Biochemist: The target is a CPXCG motif-containing cysteine-rich protein from Pseudomonadota: MATTIENYFQPGWRDQLHTCAACEWKGSSRAMVMELDEDATEYDCPVCENPMLVVLHPDLAQVRAAAAEGNAEAQEQLDIVASAPRPE

The starting antibody Fv, numbered sequentially along each chain, is: VH: EVQLVESGGGLVQPDGSLRLSCAVSGYKNVLYSSDNWIRQTPGKGLEWVASVYLNGEAYYNPSVKGRITISRDGSKNTFYLQMNSLRAEDTAVYYCAKSFYPDGLNILVVWGQGTLVTVSS VL: DIQLTQSPSSLSASVGDRVTITCRASKSLDRGGLSYLNWYQQKPGRAPKLLIYAASGRISGVPSRFSGSGSGTHFTLTISSLQPEDFATYYCQQELGYPWTFGQGTKVEIK

This is the structural model for those sequences.
Amino acid sequence: MATTIENYFQPGWRDQLHTCAACEWKGSSRAMVMELDEDATEYDCPVCENPMLVVLHPDLAQVRAAAAEGNAEAQEQLDIVASAPRPE
Amino acid sequence: EVQLVESGGGLVQPDGSLRLSCAVSGYKNVLYSSDNWIRQTPGKGLEWVASVYLNGEAYYNPSVKGRITISRDGSKNTFYLQMNSLRAEDTAVYYCAKSFYPDGLNILVVWGQGTLVTVSS
Amino acid sequence: DIQLTQSPSSLSASVGDRVTITCRASKSLDRGGLSYLNWYQQKPGRAPKLLIYAASGRISGVPSRFSGSGSGTHFTLTISSLQPEDFATYYCQQELGYPWTFGQGTKVEIK
Repeated sequence: MATTIENYFQPGWRDQLHTCAACEWKGSSRAMVMELDEDATEYDCPVCENPMLVVLHPDLAQVRAAAAEGNAEAQEQLDIVASAPRPE
Repeated sequence: EVQLVESGGGLVQPDGSLRLSCAVSGYKNVLYSSDNWIRQTPGKGLEWVASVYLNGEAYYNPSVKGRITISRDGSKNTFYLQMNSLRAEDTAVYYCAKSFYPDGLNILVVWGQGTLVTVSS
Repeated sequence: DIQLTQSPSSLSASVGDRVTITCRASKSLDRGGLSYLNWYQQKPGRAPKLLIYAASGRISGVPSRFSGSGSGTHFTLTISSLQPEDFATYYCQQELGYPWTFGQGTKVEIK
């Protein structure tokens, strides 16, 4: 039913157009209802709330790999993770 | 579910100091972009005060620069706002908030319920 | 600093009315195909609650009667059929640049 994006850093998924199977609404995730969960973000149809897109959150290995390839969002995520404080 | 609870507010005299804390519970290893303090007064509405990123970089509203420091503890479960040289205009309800998901956005998805700081003699 | 000006500052409306609130930015909030403009609802004694992100995206749990639109310097929040629980103050907020700034708020009162 819902499309799953397993590589969070794959280009273009935010601009990809989807058609709601229930009500035929068309649009990208930018216009959908965002539901944030622990391991994924779900995007639902804005008209009928039918789930349309599930984007898996990256693990650290995926973040590192994408940053190494020059992905700016991945580098920002690494900066956030890498500054984790250490006990004195 | 992630929850935020502020503490440390209260009555303080001008030129006094106060340290606010934000306790984070239910934290999961998700894509956070910043830890934030926002304050609110009846006259000025909502005003962003400070942000700190996990890497320790901090950003401040010019209105509080030099008097206020945002920081995090080593466990990522608490972040702080140290306020010095307090003035009457610092009287406000202070909210802590977290942004989620580093989608190039810094949307303030989770908020605490606020703690009142009153600067009055 | 990027200034945000909301219109109106307050309004009174009846249940079932269509309500439109505008937010005008002192410079374009667009970058890289996104508009960095968010909308919050705040009820008395409560923290703000995020309703709309990136001008038009709705957060889960926000009723479908809330919608956002606009780009550049002009943005709107629409409540298609006002309900009693929508009594609140609504704020726009930009995150394009530091300092992040909020509009002055629009208070919605139910007649």

Structural biologist: All structures and outcomes here are computed predictions, untested by experiment.

Biochemist: What do heavy Y101F and light S56P do?

Structural biologist: They are predicted to be tolerated. In CDR-H3, Tyr101 grazes target Tyr8, whereas Phe101 rests against target Leu36. Light position 56 gives up a faint contact with target Arg30. The template stays as it is.

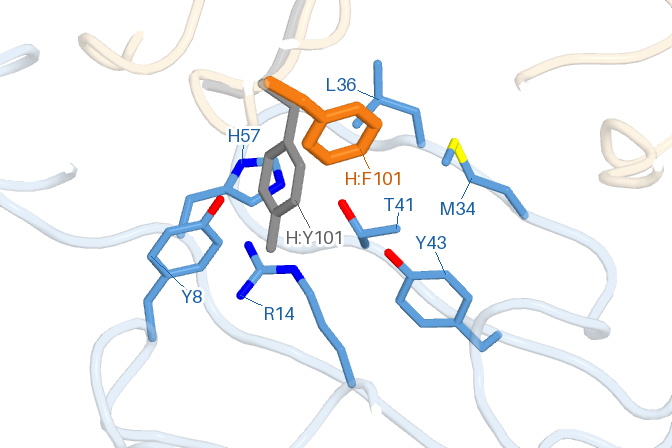
Heavy Y101F near target Tyr8 and Leu36, with the old side chain gray, the new one orange and target residues blue. Dashes in these pictures mark polar contacts in a single prediction; the text follows the consensus of the predictions, so the two can differ.

Biochemist: And heavy L31V and L54F with light G57D?

Structural biologist: Predicted affinity decreases. Heavy Leu54 in the template lies against target Val81 and Ala84, while heavy Leu31 and light Gly57 only brush the target. The mutant has no reliable binding arrangement, so the cause is unclear.

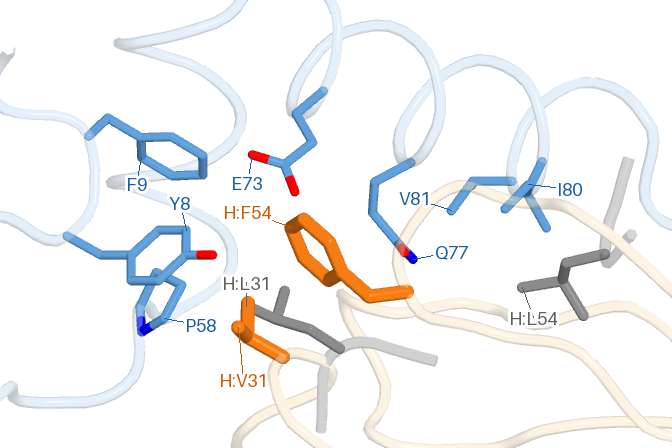
Heavy L31V and L54F near target Pro58, Gln77 and Val81.

Biochemist: What about heavy V30I and F100A?

Structural biologist: This pair is predicted to boost binding and becomes the template. Ala100 retains little of the phenylalanine's contact with target Leu36, and the Fv shifts. Position 30 in CDR-H1 leaves target Glu38 for the edge of Pro58, Leu60 and Val81, plausibly better company for a hydrocarbon. Heavy Leu31 also gains target His57, and heavy Tyr101 hydrogen-bonds to target Glu76.

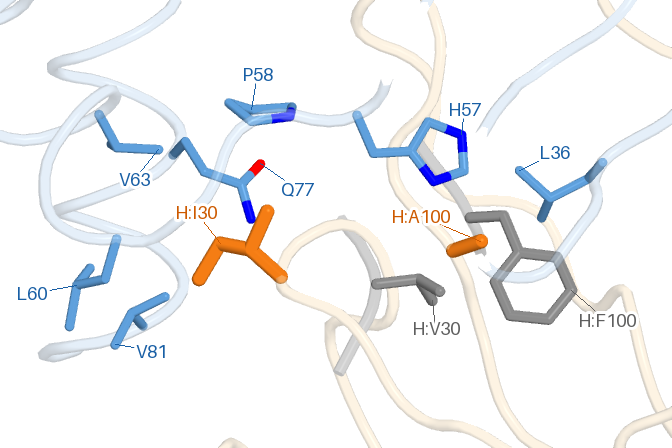
Heavy V30I and F100A near target Leu36, Pro58, Leu60 and Val81.

Biochemist: Suppose we add heavy I30W and N55Q and light R58V.

Structural biologist: Predicted affinity is lower, with no trustworthy placement. Light Arg58 in CDR-L2 normally lies against target Val33, hydrogen-bonds to the Pro46 backbone and forms a salt bridge with Glu49. Valine cannot supply those polar side-chain contacts, though either heavy mutation could also contribute.

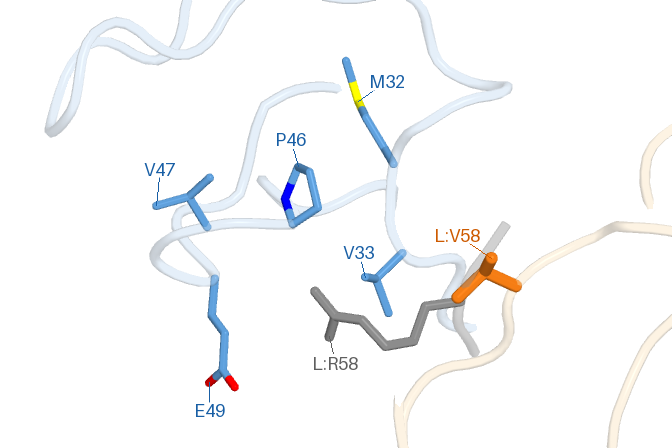
Light R58V near target Val33, Pro46 and Glu49.

Biochemist: Heavy Y59H alone?

Structural biologist: Predicted affinity is essentially unchanged. Neither residue at this CDR-H2 position makes lasting contact with the target, and the template keeps tyrosine.

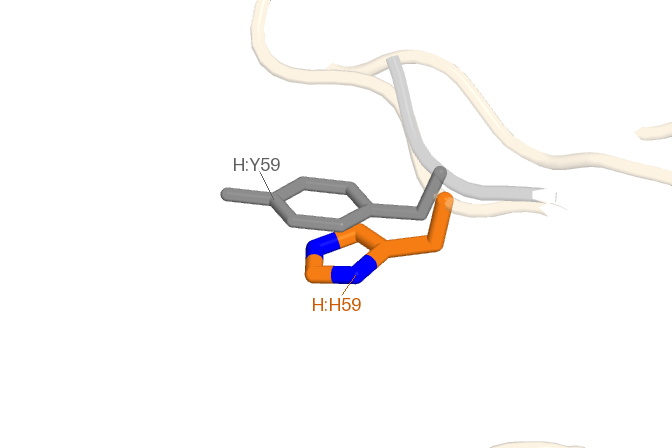
Heavy Y59H, with the old binder overlaid on the new pose and no target residue close enough to draw.

Biochemist: How do heavy Y27V, L54M and P102I fare?

Structural biologist: Predicted affinity increases, and all three carry forward. Val27 loses the tyrosine's contact with target Glu38. Met54 keeps target Val81, and Ile102 keeps target Met34 and Leu36. The gain may come from the accompanying shift, which brings heavy Asn29 onto target His57, heavy Ile30 onto target Leu60, and heavy Asn55 into a backbone hydrogen bond with target Ile80.

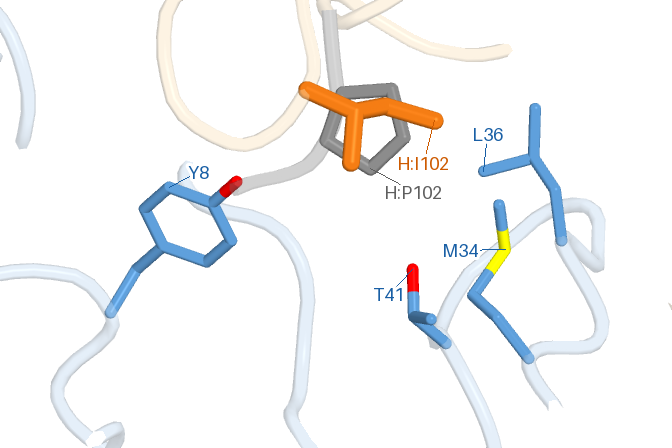
Heavy P102I near target Met34 and Leu36.

Biochemist: What happens with heavy N29R and I30Y?

Structural biologist: They are predicted to be severely damaging. In the template, Asn29 sits against target His57 and Ile30 against target Pro58 and Leu60. Larger side chains might crowd this spot, but the mutant has no dependable structure to show it.

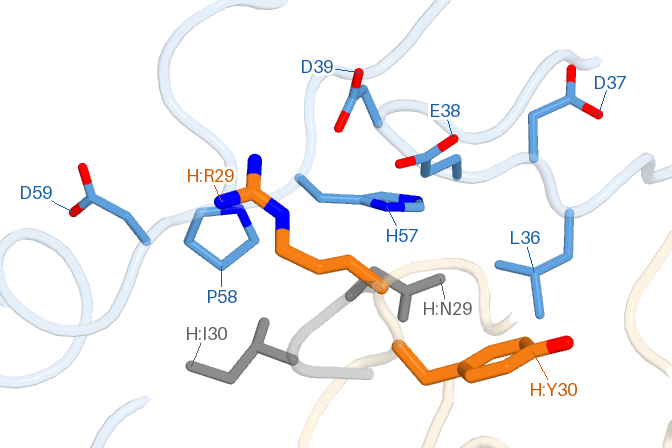
Heavy N29R and I30Y, overlaid on the template's pose, near target His57 and Pro58.

Biochemist: And heavy Y32F and D103W with light R58W?

Structural biologist: Predicted affinity falls sharply, and the placement is uncertain. Heavy Tyr32 normally contacts target Leu36. The tryptophans remove the charges that pair heavy Asp103 with target Arg14 and light Arg58 with target Glu49. Lost salt bridges or added bulk could be responsible.

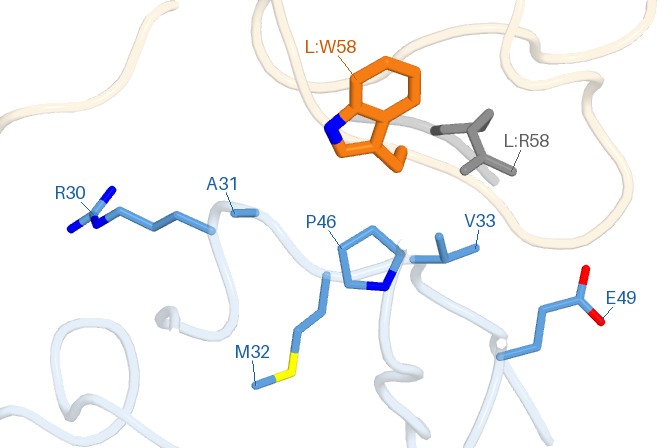
Light R58W near target Val33, Pro46 and Glu49.

Biochemist: What about heavy L31Y with light L34Y?

Structural biologist: Predicted affinity is much lower, although light Tyr34 gains a hydrogen bond to target Arg30. Heavy Tyr31 keeps target His57 but loses Tyr8, and its neighbors Asn29 and Ile30 lose their packing against the target. The larger ring may displace CDR-H1.

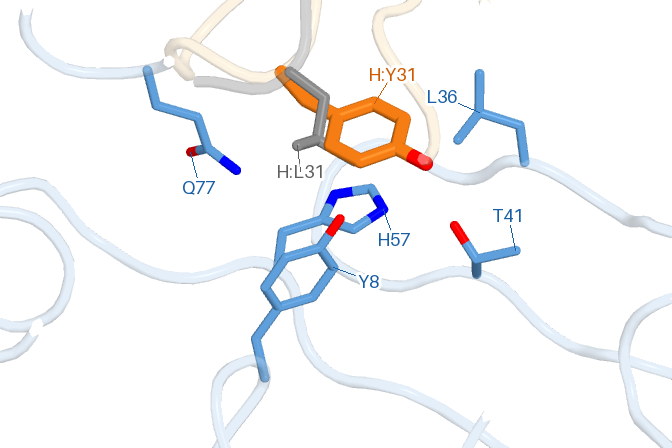
Heavy L31Y near target Tyr8 and His57.

Biochemist: Heavy I102K by itself?

Structural biologist: It is predicted to diminish binding greatly. Lysine keeps target Met34 and hydrogen-bonds to target Thr41 and Tyr43, but loses Leu36. Those bonds probably cannot repay the cost of pulling a charge out of water onto a largely nonpolar patch.

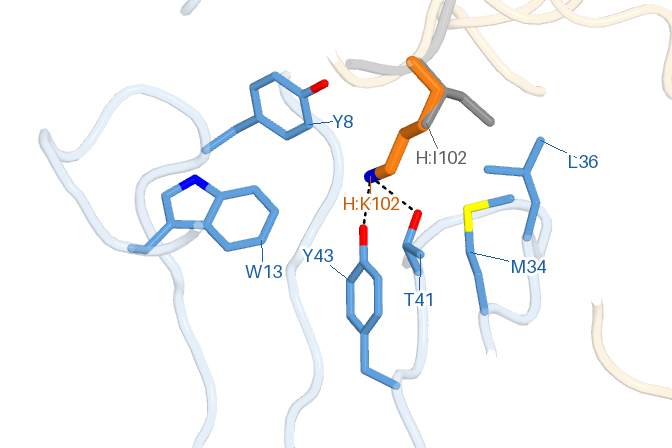
Heavy I102K near target Met34, Leu36, Thr41 and Tyr43.

Biochemist: And heavy Y101F, this time alone?

Structural biologist: It is predicted to be advantageous and joins the template. The hydroxyl's hydrogen bond to target Glu76 disappears, but the ring now lies against Gln77 as well as Glu76 and Ile80. Snug packing on this helix seems worth more than that bond. When this mutation appeared earlier, alongside light S56P, the ring faced a different patch.

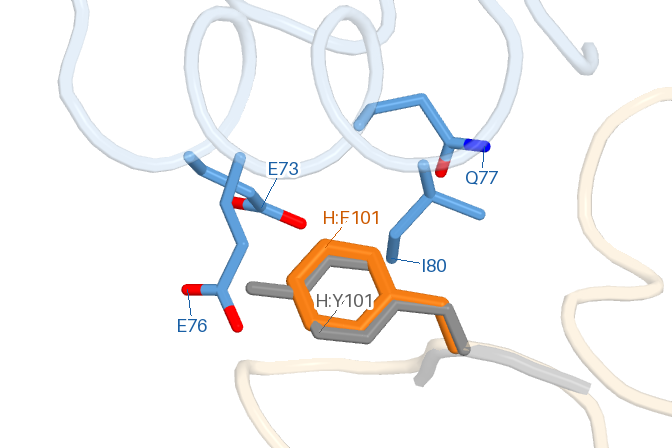
Heavy Y101F near target Glu76, Gln77 and Ile80.

Biochemist: What do heavy N29S and S33W do with light R58N?

Structural biologist: Predicted affinity decreases. Heavy Ser29 trades a hydrogen bond to the target Asp37 backbone for one to His57. Heavy Trp33 spreads onto target Glu76 and Gln77, which heavy Phe101 loses, suggesting that the rings compete. Light Asn58 keeps its backbone bond to target Met34 but reaches neither Pro46 nor Glu49.

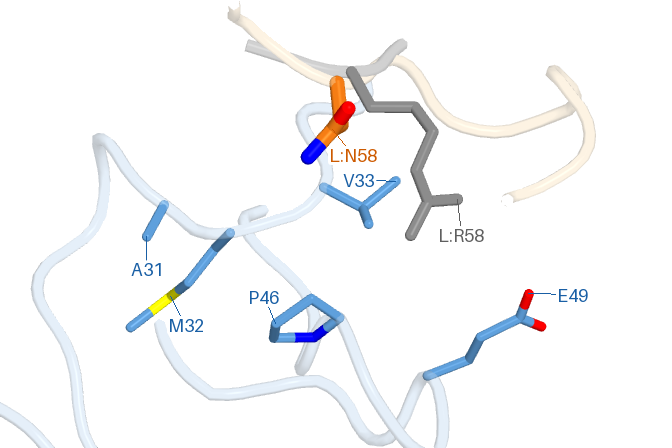
Light R58N near target Val33, Pro46 and Glu49.

Biochemist: And heavy N29F and I30Y with light S60R?

Structural biologist: The combination is predicted to be very damaging. Light Arg60 gains salt bridges to target Glu35, Glu42 and Asp44, but neither heavy-chain ring holds onto the target. The CDR-H1 contacts from target Asp37 to Leu60 that those positions supplied are gone, which probably outweighs the new charge pairs.

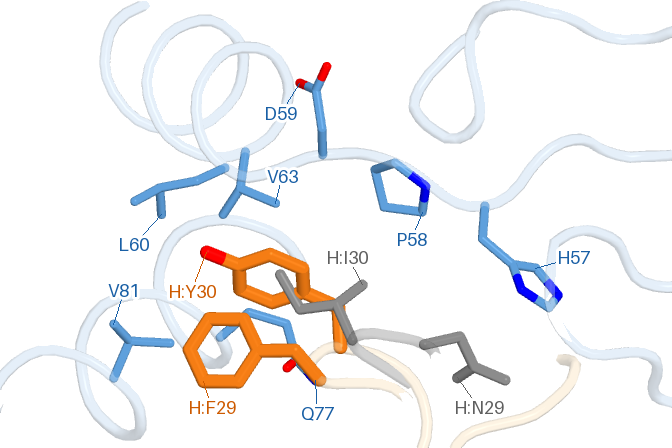
Heavy N29F and I30Y near target His57, Pro58 and Leu60.

Biochemist: What about just heavy L31Q?

Structural biologist: Predicted affinity drops steeply, leaving no credible arrangement. Leu31 nestles against target Tyr8 and His57. Glutamine is similar in size but polar, so this site probably needs a hydrophobic side chain.

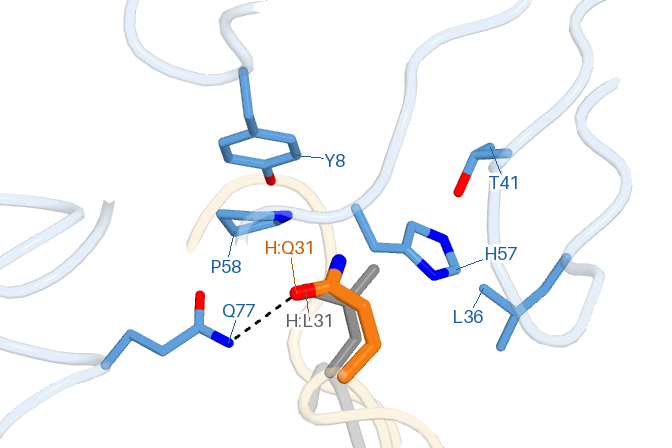
Heavy L31Q near target Tyr8 and His57.

Biochemist: How about heavy Y53R and G104L?

Structural biologist: Predicted affinity is higher, and this becomes the template. Arg53 in CDR-H2 preserves contact with target Ile80 and adds a salt bridge to Glu76. Leu104 reaches target Glu73, which glycine did not, and heavy Phe101 gains it too. Both mutations plausibly help on this acidic helix, despite some lost CDR-H1 contacts.

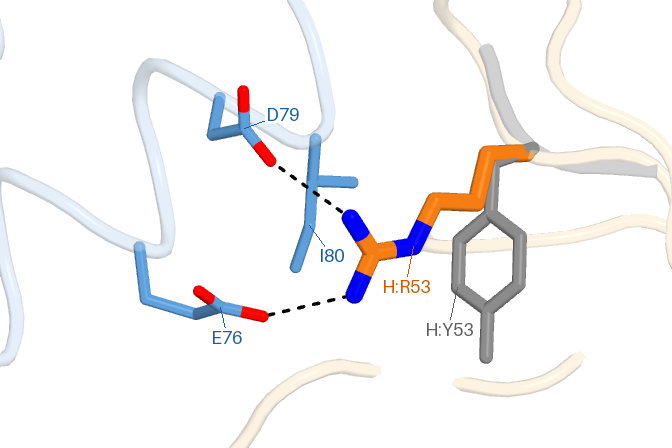
Heavy Y53R near target Glu76, Asp79 and Ile80.

Biochemist: What if heavy I30V and F101Y restore the starting residues?

Structural biologist: That is predicted to diminish binding substantially. Val30 keeps target Pro58 but loses Asp59 and the backbone hydrogen bond to Gln77. Tyr101 touches the same residues as phenylalanine, so its contacts explain little, although its hydroxyl may be costly to bury.

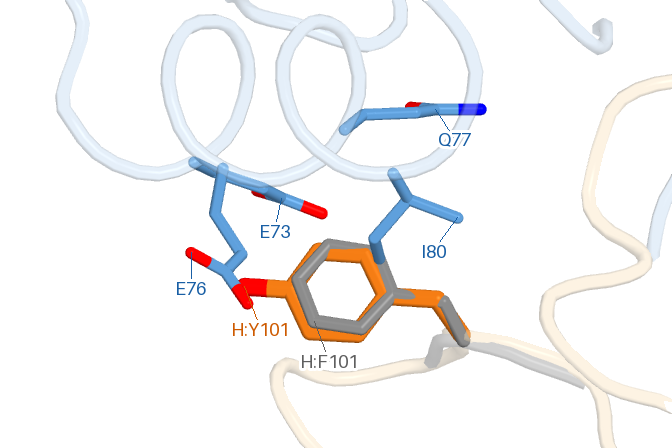
Heavy F101Y near target Glu73, Glu76, Gln77 and Ile80.

Biochemist: And heavy E57Q with F101L?

Structural biologist: They are predicted to be tolerated, and the template stands. Position 57 has no stable target contact either way. Leu101 loses target Glu73 but still covers Glu76, Gln77 and Ile80, so a ring appears optional. Heavy Ile102 also loses target Leu36, and heavy Asp103 its salt bridge to target Arg14, without evident cost.

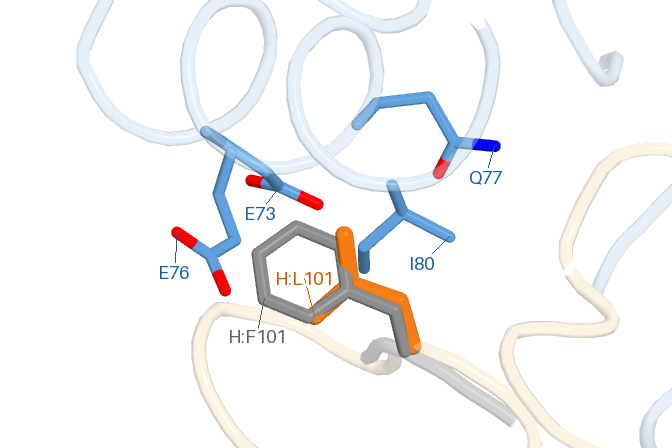
Heavy F101L near target Glu73, Glu76, Gln77 and Ile80.

Biochemist: What do heavy M54Q and light I59Q do?

Structural biologist: Predicted affinity is far lower. Heavy Gln54 keeps target Val81 but loses Ile80, while light position 59 skims target Val33 and Met34 as before. A polar amide on the helix's hydrophobic face is the likelier cause, though it is not isolated.

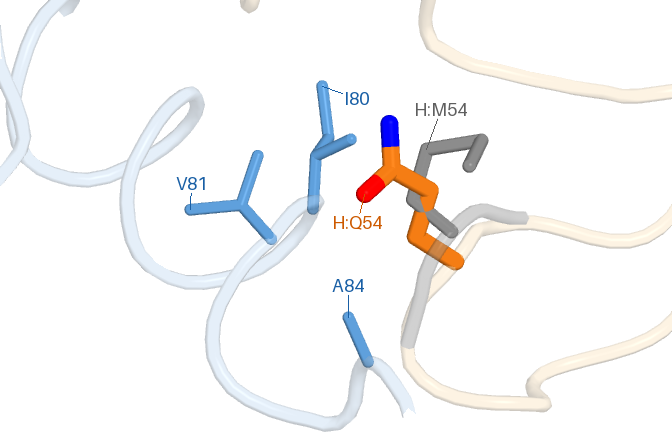
Heavy M54Q near target Ile80 and Val81.

Biochemist: Which design is best overall?

Structural biologist: The template with heavy Y27V, V30I, Y53R, L54M, F100A, Y101F, P102I and G104L and the original light chain. Its interface is confidently modelled, and its predicted affinity is far above the start's.

Its sequence is: VH: EVQLVESGGGLVQPDGSLRLSCAVSGVKNILYSSDNWIRQTPGKGLEWVASVRMNGEAYYNPSVKGRITISRDGSKNTFYLQMNSLRAEDTAVYYCAKSAFIDLLNILVVWGQGTLVTVSS VL: DIQLTQSPSSLSASVGDRVTITCRASKSLDRGGLSYLNWYQQKPGRAPKLLIYAASGRISGVPSRFSGSGSGTHFTLTISSLQPEDFATYYCQQELGYPWTFGQGTKVEIK

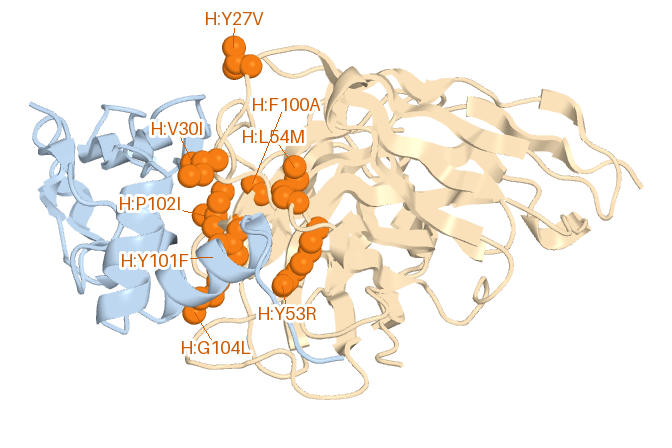
The final complex, with the target pale blue, the binder pale orange and side chains that differ from the start as orange spheres.

Biochemist: So what does this target want from a binder?

Structural biologist: The predictions favor nonpolar side chains at the main contacts: heavy Leu31 against target Tyr8 and His57, heavy Ile102 on target Met34 and Leu36, and phenylalanine, or perhaps leucine, at heavy 101 on the helix around target Gln77. Combined mutations also support heavy Ile30 by target Pro58, heavy Met54 on target Ile80 and Val81, and heavy Leu104 by target Glu73.

Polar contacts complete the interface. Heavy Arg53 pairs with target Glu76, heavy Asp103 with target Arg14 and Arg30, and light Arg58 and Ser60 make backbone hydrogen bonds with target Met34. Every mutant replacing light Arg58 fares worse, though each carries other mutations.

The predictions disfavor glutamine at heavy 31, lysine at heavy 102 and a hydroxyl on the heavy 101 ring in its final setting. Less certainly, they argue against bulky residues at heavy 29 to 31 and 33, and a polar one at heavy 54. Extra hydrogen bonds or salt bridges do not appear to make up for lost hydrophobic packing.